Target, a plasmid pRiA4b Orf3-like domain-containing protein from the Telluria group: MSGIFTLSIECVGGMHLKGPYRFMIEAPVELTLGDLASHILGMVDFDGDHLAVFYLANGPRGRKTWFTPNGEWDDDDAHVMDMRLSAVFPLPKHKKLYFFYDFGASWCFQITKRGKETKRQPEIEYPCIVSETGLKPKEFGDDEDWDGDDKEESSCD

Binder, an 84-residue minibinder, as it starts: SNHFYFDDYFIENFDPEDAYYLFSTAIYQIEKARKRKGGKKLERRKIIEMIDLLEFLVEETKSERIKEILLEQIEYLRELLRAV

Here is the predicted structure of the unmutated complex.
């Protein structure tokens, strides 16, 4: 029987991160890491134009351990982004899951599973948002004002 | 002025497994971008992003073995970019 994981997702780093930001979702256990990545980027309204990785570590700046399907990460028929949440959790001891997006901006999201698996509710579209707190990060910071406003830094001639 | 690219610990401890993993996952994402509507521009952006990252790592590494791996990966990506 397919169930639901509750995930807490916290933005723990990024070039233009201004303050704490966290949200919680309920997600089917069959959701892939690739689907989760798309959902996170959609939640923060990021373009998705950059490379991303998932990694395990004891902190956002700790030694990274990479996922390898079946213990072999060189398998052409499998990729970490195709791993389902049911295969990802529980995490190895002392490890946390990170989603890292945009190697130039270093956006980093810590993902934790909360509580035990629950039953799918028939009226709910999953994944669904349980809560959202803090200031949503802006992918490009306030530089959007330069593109939308007349950002003239005229030199006096 | 970029304070939030790779953490110092990762850069200092970068090994061949890290290089192969980053390369493999980048290729996966590049191929996924190719399949999307309007995907050639997105494909090019991801290839260029990976090349830029690998060129940075080539400059940072003190290991000739890792430099050789990264340069081979860059060469592959440059060929891929020409084909897009």

Three binder helices meet the target. Helix 1 and the loop after it lie near the target's Arg63 and Lys64, a positively charged stretch. Helix 2 runs past Phe54, Trp66 and Val80 toward His79, Met81 and Asp82. Helix 3 faces Asp49, His50 and Leu51. The target's Phe103 sits between helices 2 and 3.

Every structure and every change in binding below is a computer model's prediction, not a laboratory observation.

Each candidate makes two changes to the parent, the best design so far, so its outcome belongs to the pair. A candidate predicted to bind better becomes the new parent. Try guessing before reading each result.

### Candidate 1: Asn13 and Leu22

What happens with arginine in place of Asn13 and methionine in place of Leu22? In the parent, Asn13 sits in the loop after helix 1 and just grazes the target's Arg63. Leu22, on helix 2, rests against the target's Phe103.

Result: Predicted binding is sharply reduced, and the parent stays. Met22 keeps the Phe103 contact, but Arg13 now lies against the target's Arg63, where two positive charges probably repel.

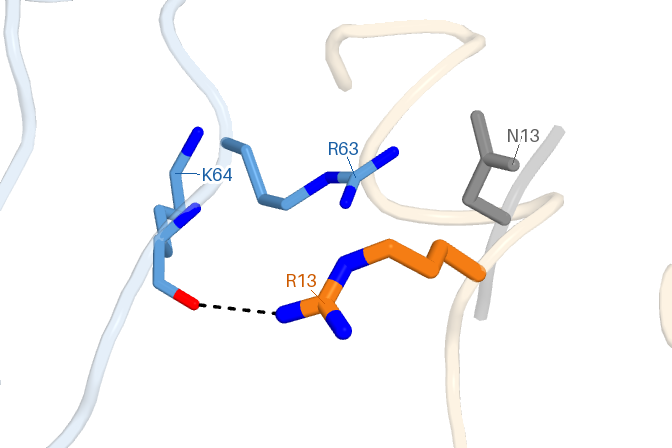
Arginine (orange) in place of Asn13 (gray), with the target's Arg63 and Lys64 in blue. In every panel, a dashed line is a polar contact in that particular model; the text follows the consensus of the predictions, so the two can differ.

### Candidate 2: Ala26 and Glu49

Can the binder take lysine in place of Ala26 and isoleucine in place of Glu49? Ala26, on helix 2, touches the target's Leu51. Glu49, on helix 3, hydrogen-bonds to His50 and to the backbone of Leu51, though it also sits near the negative Asp102.

Result: Predicted affinity decreases by a large margin, so the parent is kept. The model cannot place this interface reliably, so there are no new contacts to read. One likely factor is that isoleucine cannot make Glu49's side-chain hydrogen bonds.

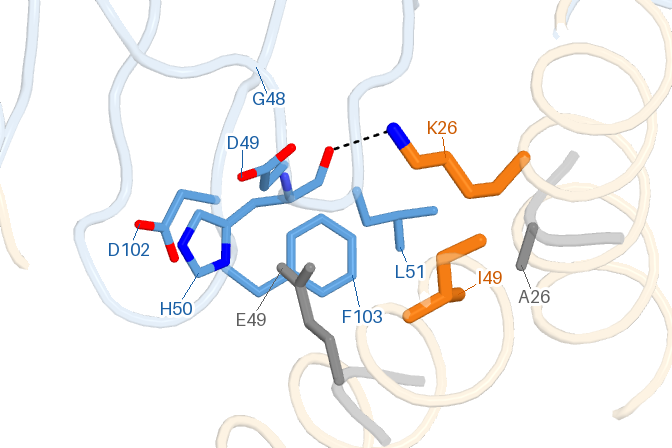
Isoleucine in place of Glu49 and lysine in place of Ala26, with the target's Gly48, Asp49, His50, Leu51, Asp102 and Phe103.

### Candidate 3: Tyr21 and Glu49

What if phenylalanine stands in place of Tyr21 and lysine in place of Glu49? Tyr21, on helix 2, hydrogen-bonds to the backbone of the target's Phe54 and lies against Trp66, Trp73 and Val80. Glu49 has the contacts described above.

Result: The pair is predicted to weaken binding greatly, and the parent is unchanged. Again the modelled interface is too uncertain to interpret. Lysine removes the negative charge near the target's Asp102, but that evidently does not rescue the pair.

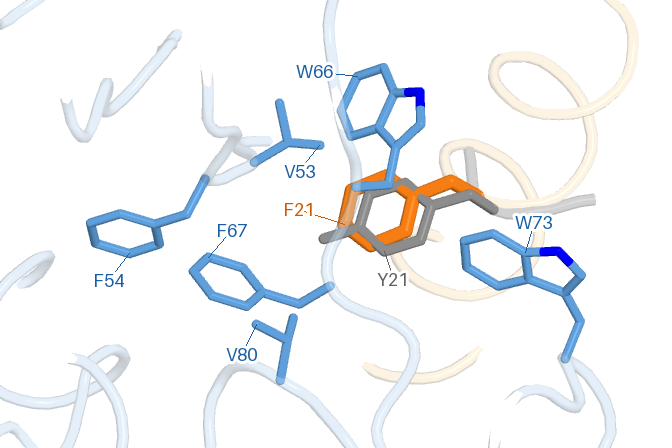
Phenylalanine in place of Tyr21, with the target's Val53, Phe54, Trp66, Phe67, Trp73 and Val80.

### Candidate 4: Asp15 and Leu22

How does the complex respond to isoleucine in place of Asp15 and glutamine in place of Leu22? Asp15, in the loop before helix 2, forms a salt bridge with the target's Arg63. Leu22 rests against Phe103.

Result: This candidate is predicted to destabilize the complex severely, and the parent stays. No dependable contacts emerge for either new residue. Isoleucine has no charge to pair with Arg63, which probably contributes.

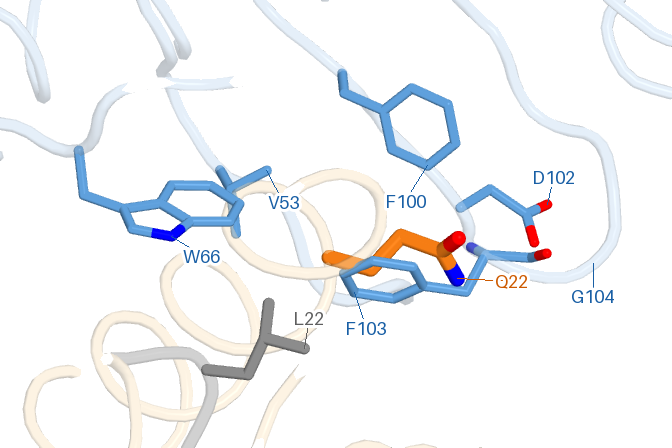
Glutamine in place of Leu22, laid onto the earlier design's pose, with the target's Val53, Trp66, Phe100, Asp102, Phe103 and Gly104.

### Candidate 5: His3 and Tyr9

What do tyrosine in place of His3 and phenylalanine in place of Tyr9 do? His3, near the binder's start, has no lasting contact with the target. Tyr9, on helix 1, lies against Arg63.

Result: Predicted binding is improved, and both changes carry forward into a new parent. The binder shifts. Phe9 now meets the target's Arg61, Phe100 and Ser106, and the binder's Phe14 gains Val53 and Tyr55, while Tyr21 gives up its bond to the Phe54 backbone. Tyr3 still finds no lasting partner. The added aromatic contact may be what helps.

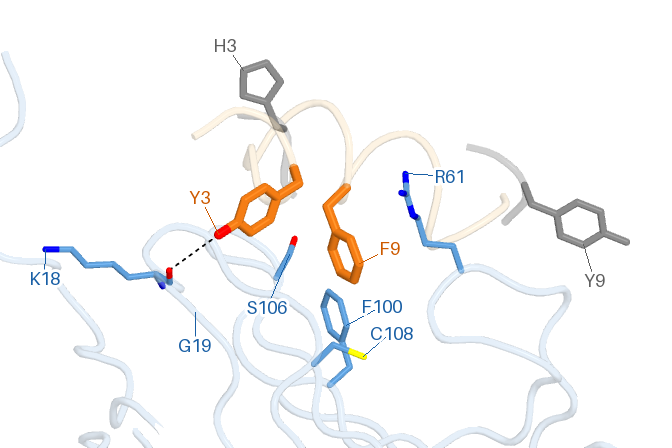
Phenylalanine in place of Tyr9 and tyrosine in place of His3, the old binder laid onto the new pose, with the target's Lys18, Gly19, Arg61, Phe100, Ser106 and Cys108.

### Candidate 6: Phe6 and Tyr28

Would proline in place of Phe6 and phenylalanine in place of Tyr28 suit this site? In the new parent, Phe6, on helix 1, touches the target's Met15. Tyr28, on helix 2, lies against His79 and Met81.

Result: Predicted affinity is much lower, and the parent holds. Phe28 keeps its neighbors and adds Asp82, but Pro6 only brushes Ser106. Proline fits poorly within a helix, a likely part of the loss.

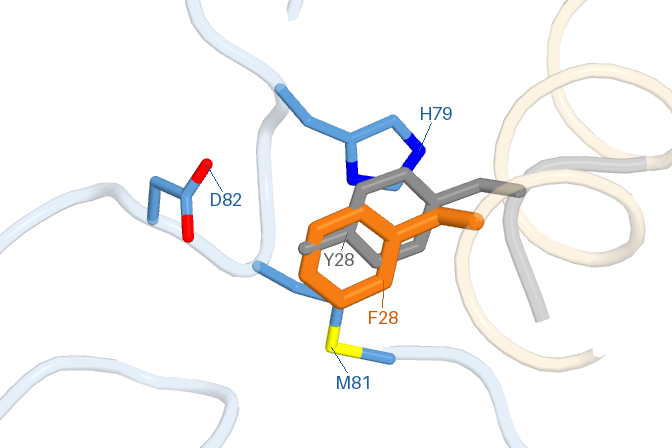
Phenylalanine in place of Tyr28, with the target's His79, Met81 and Asp82.

### Candidate 7: Tyr28 and Glu49

Could positive charge work at both ends, with lysine in place of Tyr28 and arginine in place of Glu49? Tyr28 touches His79 and Met81. Glu49 bonds to His50 and to the backbones of Leu51 and Phe103, close to Asp102.

Result: A large drop in predicted binding follows, and the parent remains. The model settles on no reliable arrangement, so the contacts cannot say why.

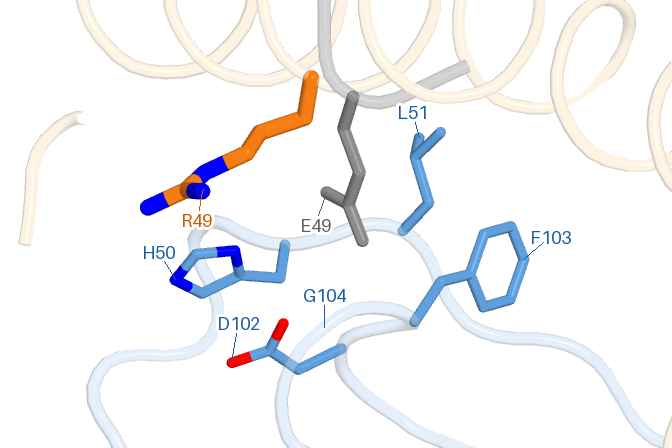
Arginine in place of Glu49, with the target's His50, Leu51, Asp102, Phe103 and Gly104.

### Candidate 8: Phe14 and Leu53

What follows from leucine in place of Phe14 and isoleucine in place of Leu53? Phe14, in the loop after helix 1, touches the target's Val53, Tyr55, Lys64, Trp66, Phe100 and Phe103. Leu53, on helix 3, rests against Phe103.

Result: Predicted binding is reduced, and the parent stays. Ile53 keeps its Phe103 contact. Leu14 loses every steady contact as the binder shifts, while Phe6 gains Phe103. Whether the loss at position 14 drives the result is unclear.

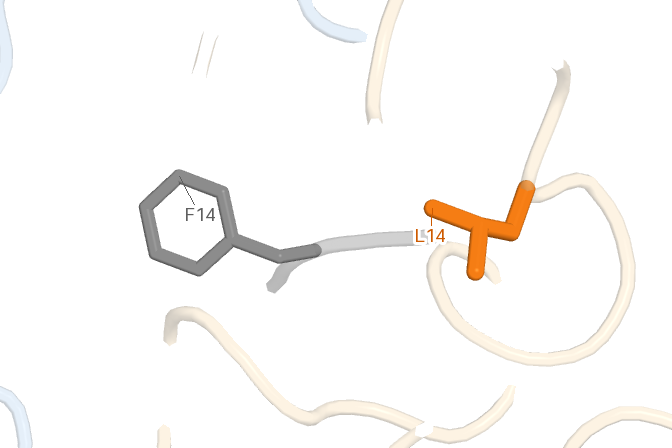
Leucine in place of Phe14, the old binder laid onto the new pose; no target residue is close enough to be drawn.

### Candidate 9: Phe9 and Tyr28

Is there room for tryptophan in place of Phe9, alongside proline in place of Tyr28? Phe9 touches the target's Arg61, Phe100 and Ser106; Tyr28 touches His79 and Met81.

Result: The complex is predicted to be less stable, so the parent is retained. Trp9 lies against Arg63 instead, and Pro28 has no lasting contact. Proline in a helix probably costs something here too.

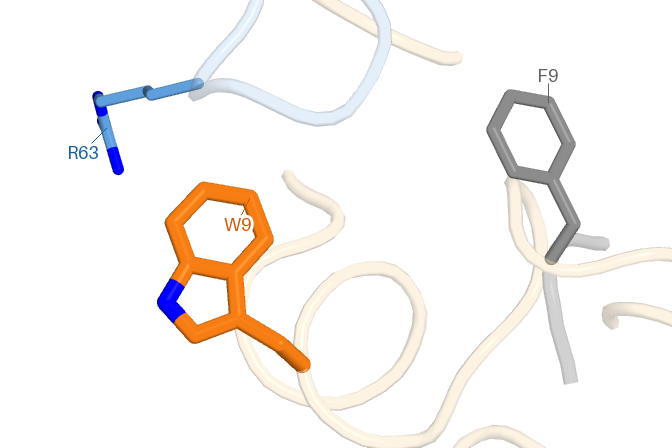
Tryptophan in place of Phe9, the old binder laid onto the new pose, with the target's Arg63.

### Candidate 10: Phe14 and Ser24

What about tyrosine in place of Phe14 and methionine in place of Ser24? Phe14 has the broad set of contacts listed for candidate 8. Ser24, on helix 2, only skims the target's His79.

Result: Predicted affinity is essentially unchanged, and the parent stays. Tyr14 loses its steady contacts, yet Met24 reaches Trp73 and the binder's Asp8 forms a salt bridge with Arg61. Gains and losses may simply balance.

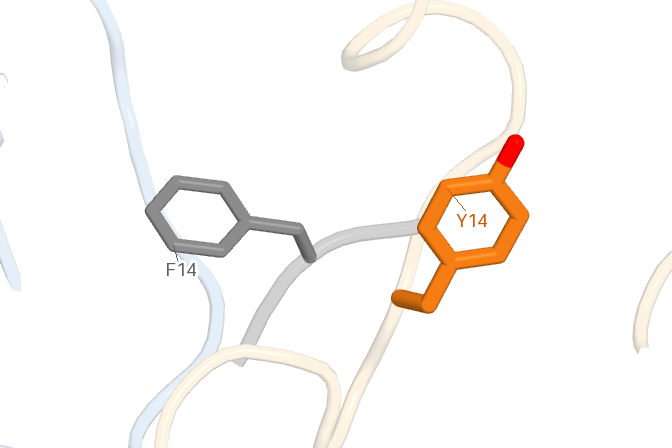
Tyrosine in place of Phe14, the old binder laid onto the new pose; no target residue is close enough to be drawn.

### Candidate 11: Glu12 and Asp18

How do glutamine in place of Glu12 and phenylalanine in place of Asp18 fare? Glu12, in the loop after helix 1, forms a salt bridge with the target's Arg61. Asp18, on helix 2, hydrogen-bonds to Trp66 and lies against it.

Result: Predicted binding is weaker, and the parent is kept. Gln12 has no steady contact, and Phe18 only skims Tyr55 and Trp66. Losing the charge pairing with Arg61 is a plausible cause.

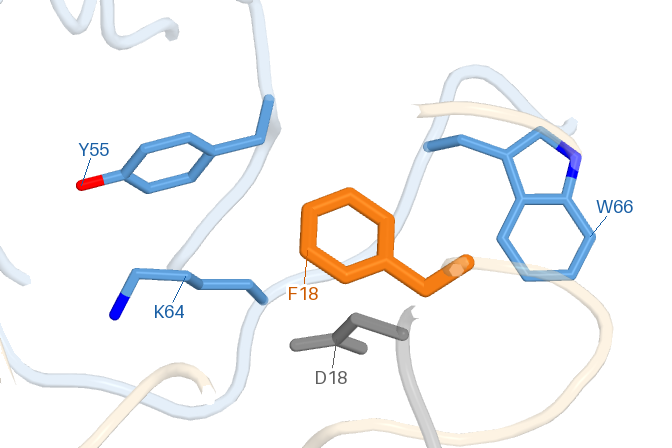
Phenylalanine in place of Asp18, with the target's Tyr55, Lys64 and Trp66.

### Candidate 12: Asn13 and Asp18

Does aspartate in place of Asn13 work together with threonine in place of Asp18? Asn13 hydrogen-bonds to the target's Lys64, partly through its own backbone, and touches Phe100. Asp18 bonds to Trp66.

Result: Predicted affinity falls steeply, and the parent stays. Yet Asp13 forms a salt bridge with Arg63, and Thr18 keeps the bond to Trp66. These contacts do not explain so large a loss.

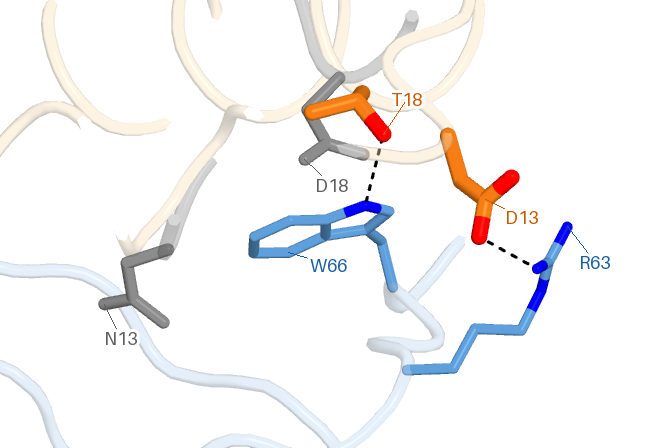
Aspartate in place of Asn13 and threonine in place of Asp18, the old binder laid onto the new pose, with the target's Arg63 and Trp66.

### Candidate 13: Phe6 and Asn13

What if tyrosine takes the place of Phe6 and arginine the place of Asn13? Phe6 touches the target's Met15, and Asn13 contacts Lys64 and Phe100.

Result: The pair is predicted to weaken binding, and the parent remains. Tyr6 now grazes Phe103, and Arg13 grazes Arg63. A positive side chain beside this positive stretch is probably unfavorable.

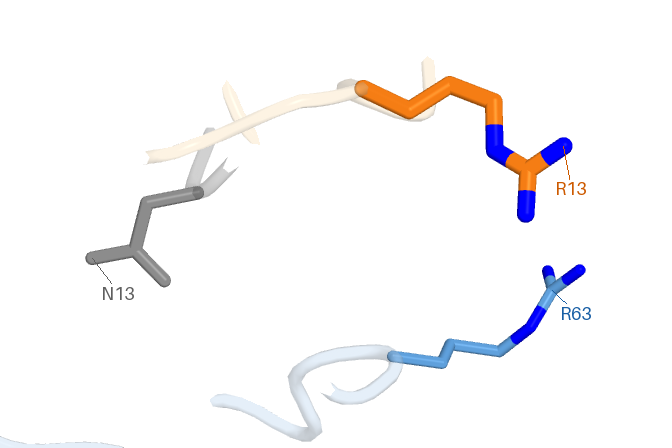
Arginine in place of Asn13, the old binder laid onto the new pose, with the target's Arg63.

### Candidate 14: Arg45 and Glu49

Can helix 3 carry aspartate in place of both Arg45 and Glu49? Arg45 forms a salt bridge with the target's Asp49. The binder's Glu49 bonds to His50 and to the backbones of Leu51 and Phe103.

Result: Predicted binding is greatly reduced, and the parent holds. The binder's Asp49 keeps its bonds to His50 and the Leu51 backbone but loses Phe103. Asp45 now faces the target's Asp49, and the two negative charges likely repel.

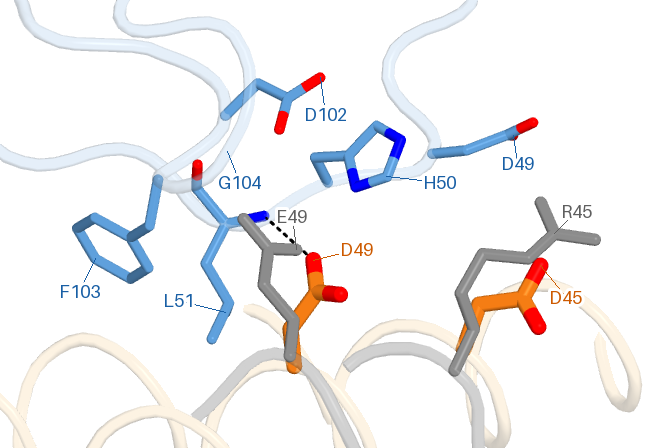
Aspartate in place of Glu49 and of Arg45, with the target's Asp49, His50, Leu51, Asp102, Phe103 and Gly104.

### Candidate 15: Glu12 and Leu22

What comes of phenylalanine in place of Glu12 and valine in place of Leu22? Glu12 pairs with the target's Arg61. Leu22 touches Trp66 and Phe103.

Result: The complex is predicted to be strongly destabilized, and the parent stays. Phe12 only brushes Arg61 and Lys64, while Val22 keeps Trp66 but loses Phe103. Phenylalanine cannot replace the lost salt bridge, a probable contributor.

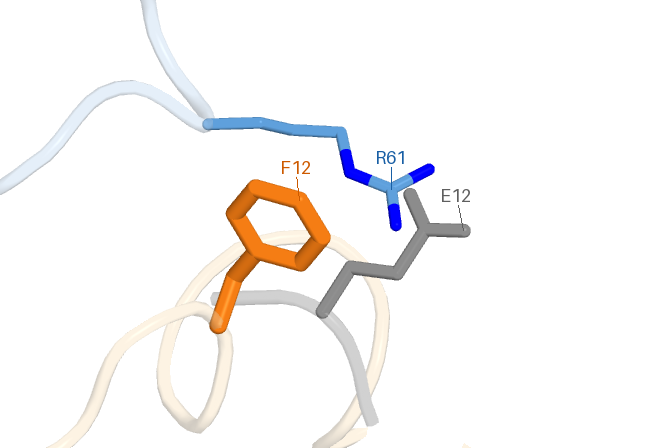
Phenylalanine in place of Glu12, with the target's Arg61.

### Candidate 16: Phe9 and Lys46

What do tyrosine in place of Phe9 and leucine in place of Lys46 achieve? Phe9 touches the target's Arg61, Phe100 and Ser106. Lys46, on helix 3, bonds to the backbone of His50 and touches Leu51.

Result: Predicted affinity increases, and both changes enter the new parent, returning position 9 to its original tyrosine. Leu46 rests against His50 and Leu51, Tyr9 only grazes Arg63, and in the shifted pose Tyr3 reaches Phe103. Leucine's nonpolar match with Leu51 may help.

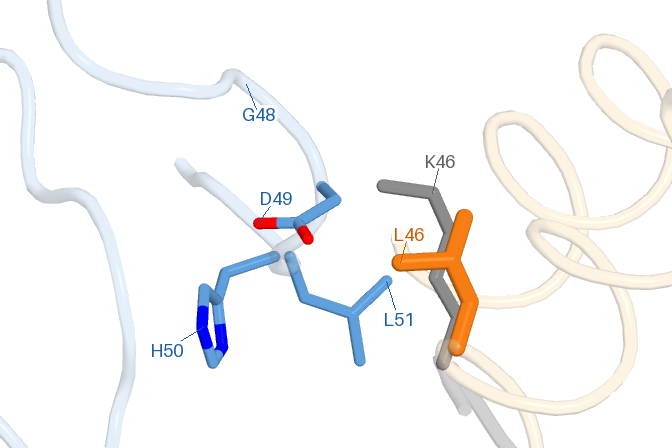
Leucine in place of Lys46, with the target's Gly48, Asp49, His50 and Leu51.

### Candidate 17: Asn13 and Glu49

How does this parent take aspartate in place of Asn13 and glutamine in place of Glu49? Asn13 now merely grazes the target's Arg63. The binder's Glu49 bonds to His50 and to the backbones of Leu51 and Phe103, still near Asp102.

Result: The pair is predicted to strengthen binding, and both changes carry forward. Asp13 hydrogen-bonds to Arg63 through its own backbone. Gln49 bonds to the backbones of the target's Asp49 and Leu51 and touches His50. Removing a negative charge near Asp102 while keeping a hydrogen-bonding side chain may be useful.

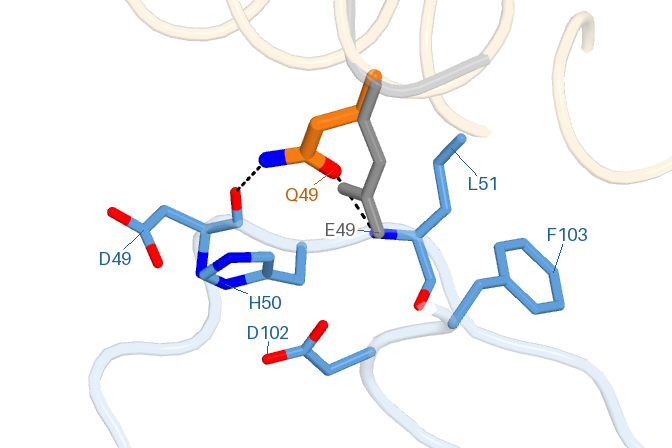
Glutamine in place of Glu49, with the target's Asp49, His50, Leu51, Asp102 and Phe103.

### Candidate 18: Phe10 and Tyr21

Can smaller side chains serve, with leucine in place of Phe10 and asparagine in place of Tyr21? Phe10, on helix 1, touches the target's Val53, Tyr55, Lys64, Trp66 and Phe100. Tyr21 touches Val53, Trp66 and Val80 and bonds to the backbone of Phe54.

Result: Predicted binding is reduced, and the parent stays. Leu10 only skims Trp66, and Asn21 keeps Trp66 alone. Phe6 picks up some of the lost contacts, but the smaller, non-aromatic side chains probably cover too little surface.

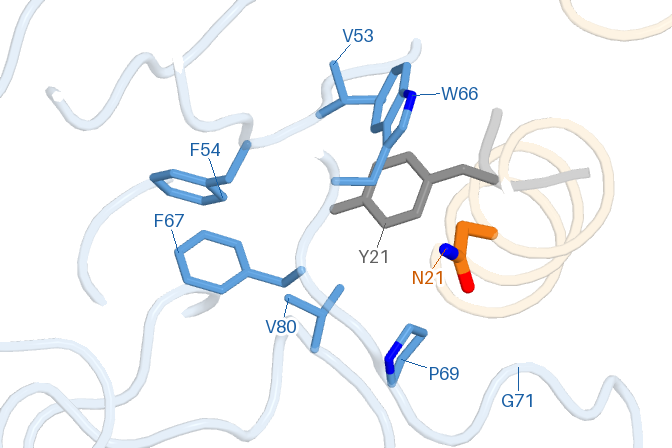
Asparagine in place of Tyr21, with the target's Val53, Phe54, Trp66, Phe67, Pro69, Gly71 and Val80.

### The best design

The overall best is the parent set by candidate 17, with predicted affinity far higher than at the start. It differs from the starting binder by Tyr3, Asp13, Leu46 and Gln49.

Final binder: SNYFYFDDYFIEDFDPEDAYYLFSTAIYQIEKARKRKGGKKLERRLIIQMIDLLEFLVEETKSERIKEILLEQIEYLRELLRAV

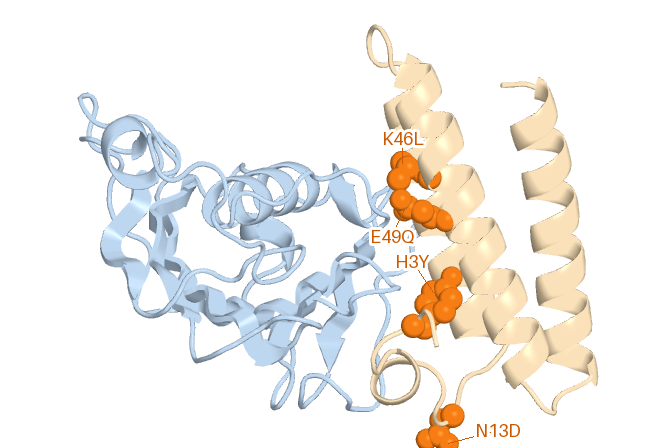
The whole final complex, target pale blue and binder pale orange, with the side chains that differ from the start as orange spheres.

### What this target wants from a binder

The predictions favor aromatic side chains along helix 1 and the start of helix 2. In the final model, Phe10 and Tyr21 cover Val53 and Trp66, and shrinking both together lowers predicted binding. Position 9 accepts tyrosine or phenylalanine in improved designs; tryptophan was tried only alongside a proline, so its own effect is unknown. Phe6 is best kept, and prolines within the helices are best avoided.

Near Arg61 and Arg63, the predictions favor acidic or neutral side chains over positive ones. Both candidates with Arg13 fare worse, and so does the one that loses Asp15. Asp13 appears in one poor pair and one good one, so its value seems to depend on its surroundings.

On helix 2, leucine suits position 22 beside Phe103: methionine, glutamine and valine all appear in much weaker candidates. Tyr28, facing His79, Met81 and Asp82, is also best kept, since each replacement came in a weaker pair.

On helix 3, Arg45 pairs with the target's Asp49, and an acidic residue there is best avoided. Leu46 suits Leu51. Position 49 favors a side chain that is long, polar and not positive: glutamine appears in the best design, while isoleucine, lysine, arginine and the shorter aspartate all appear in much weaker ones. Because changes came in pairs, these remain leanings rather than proven rules.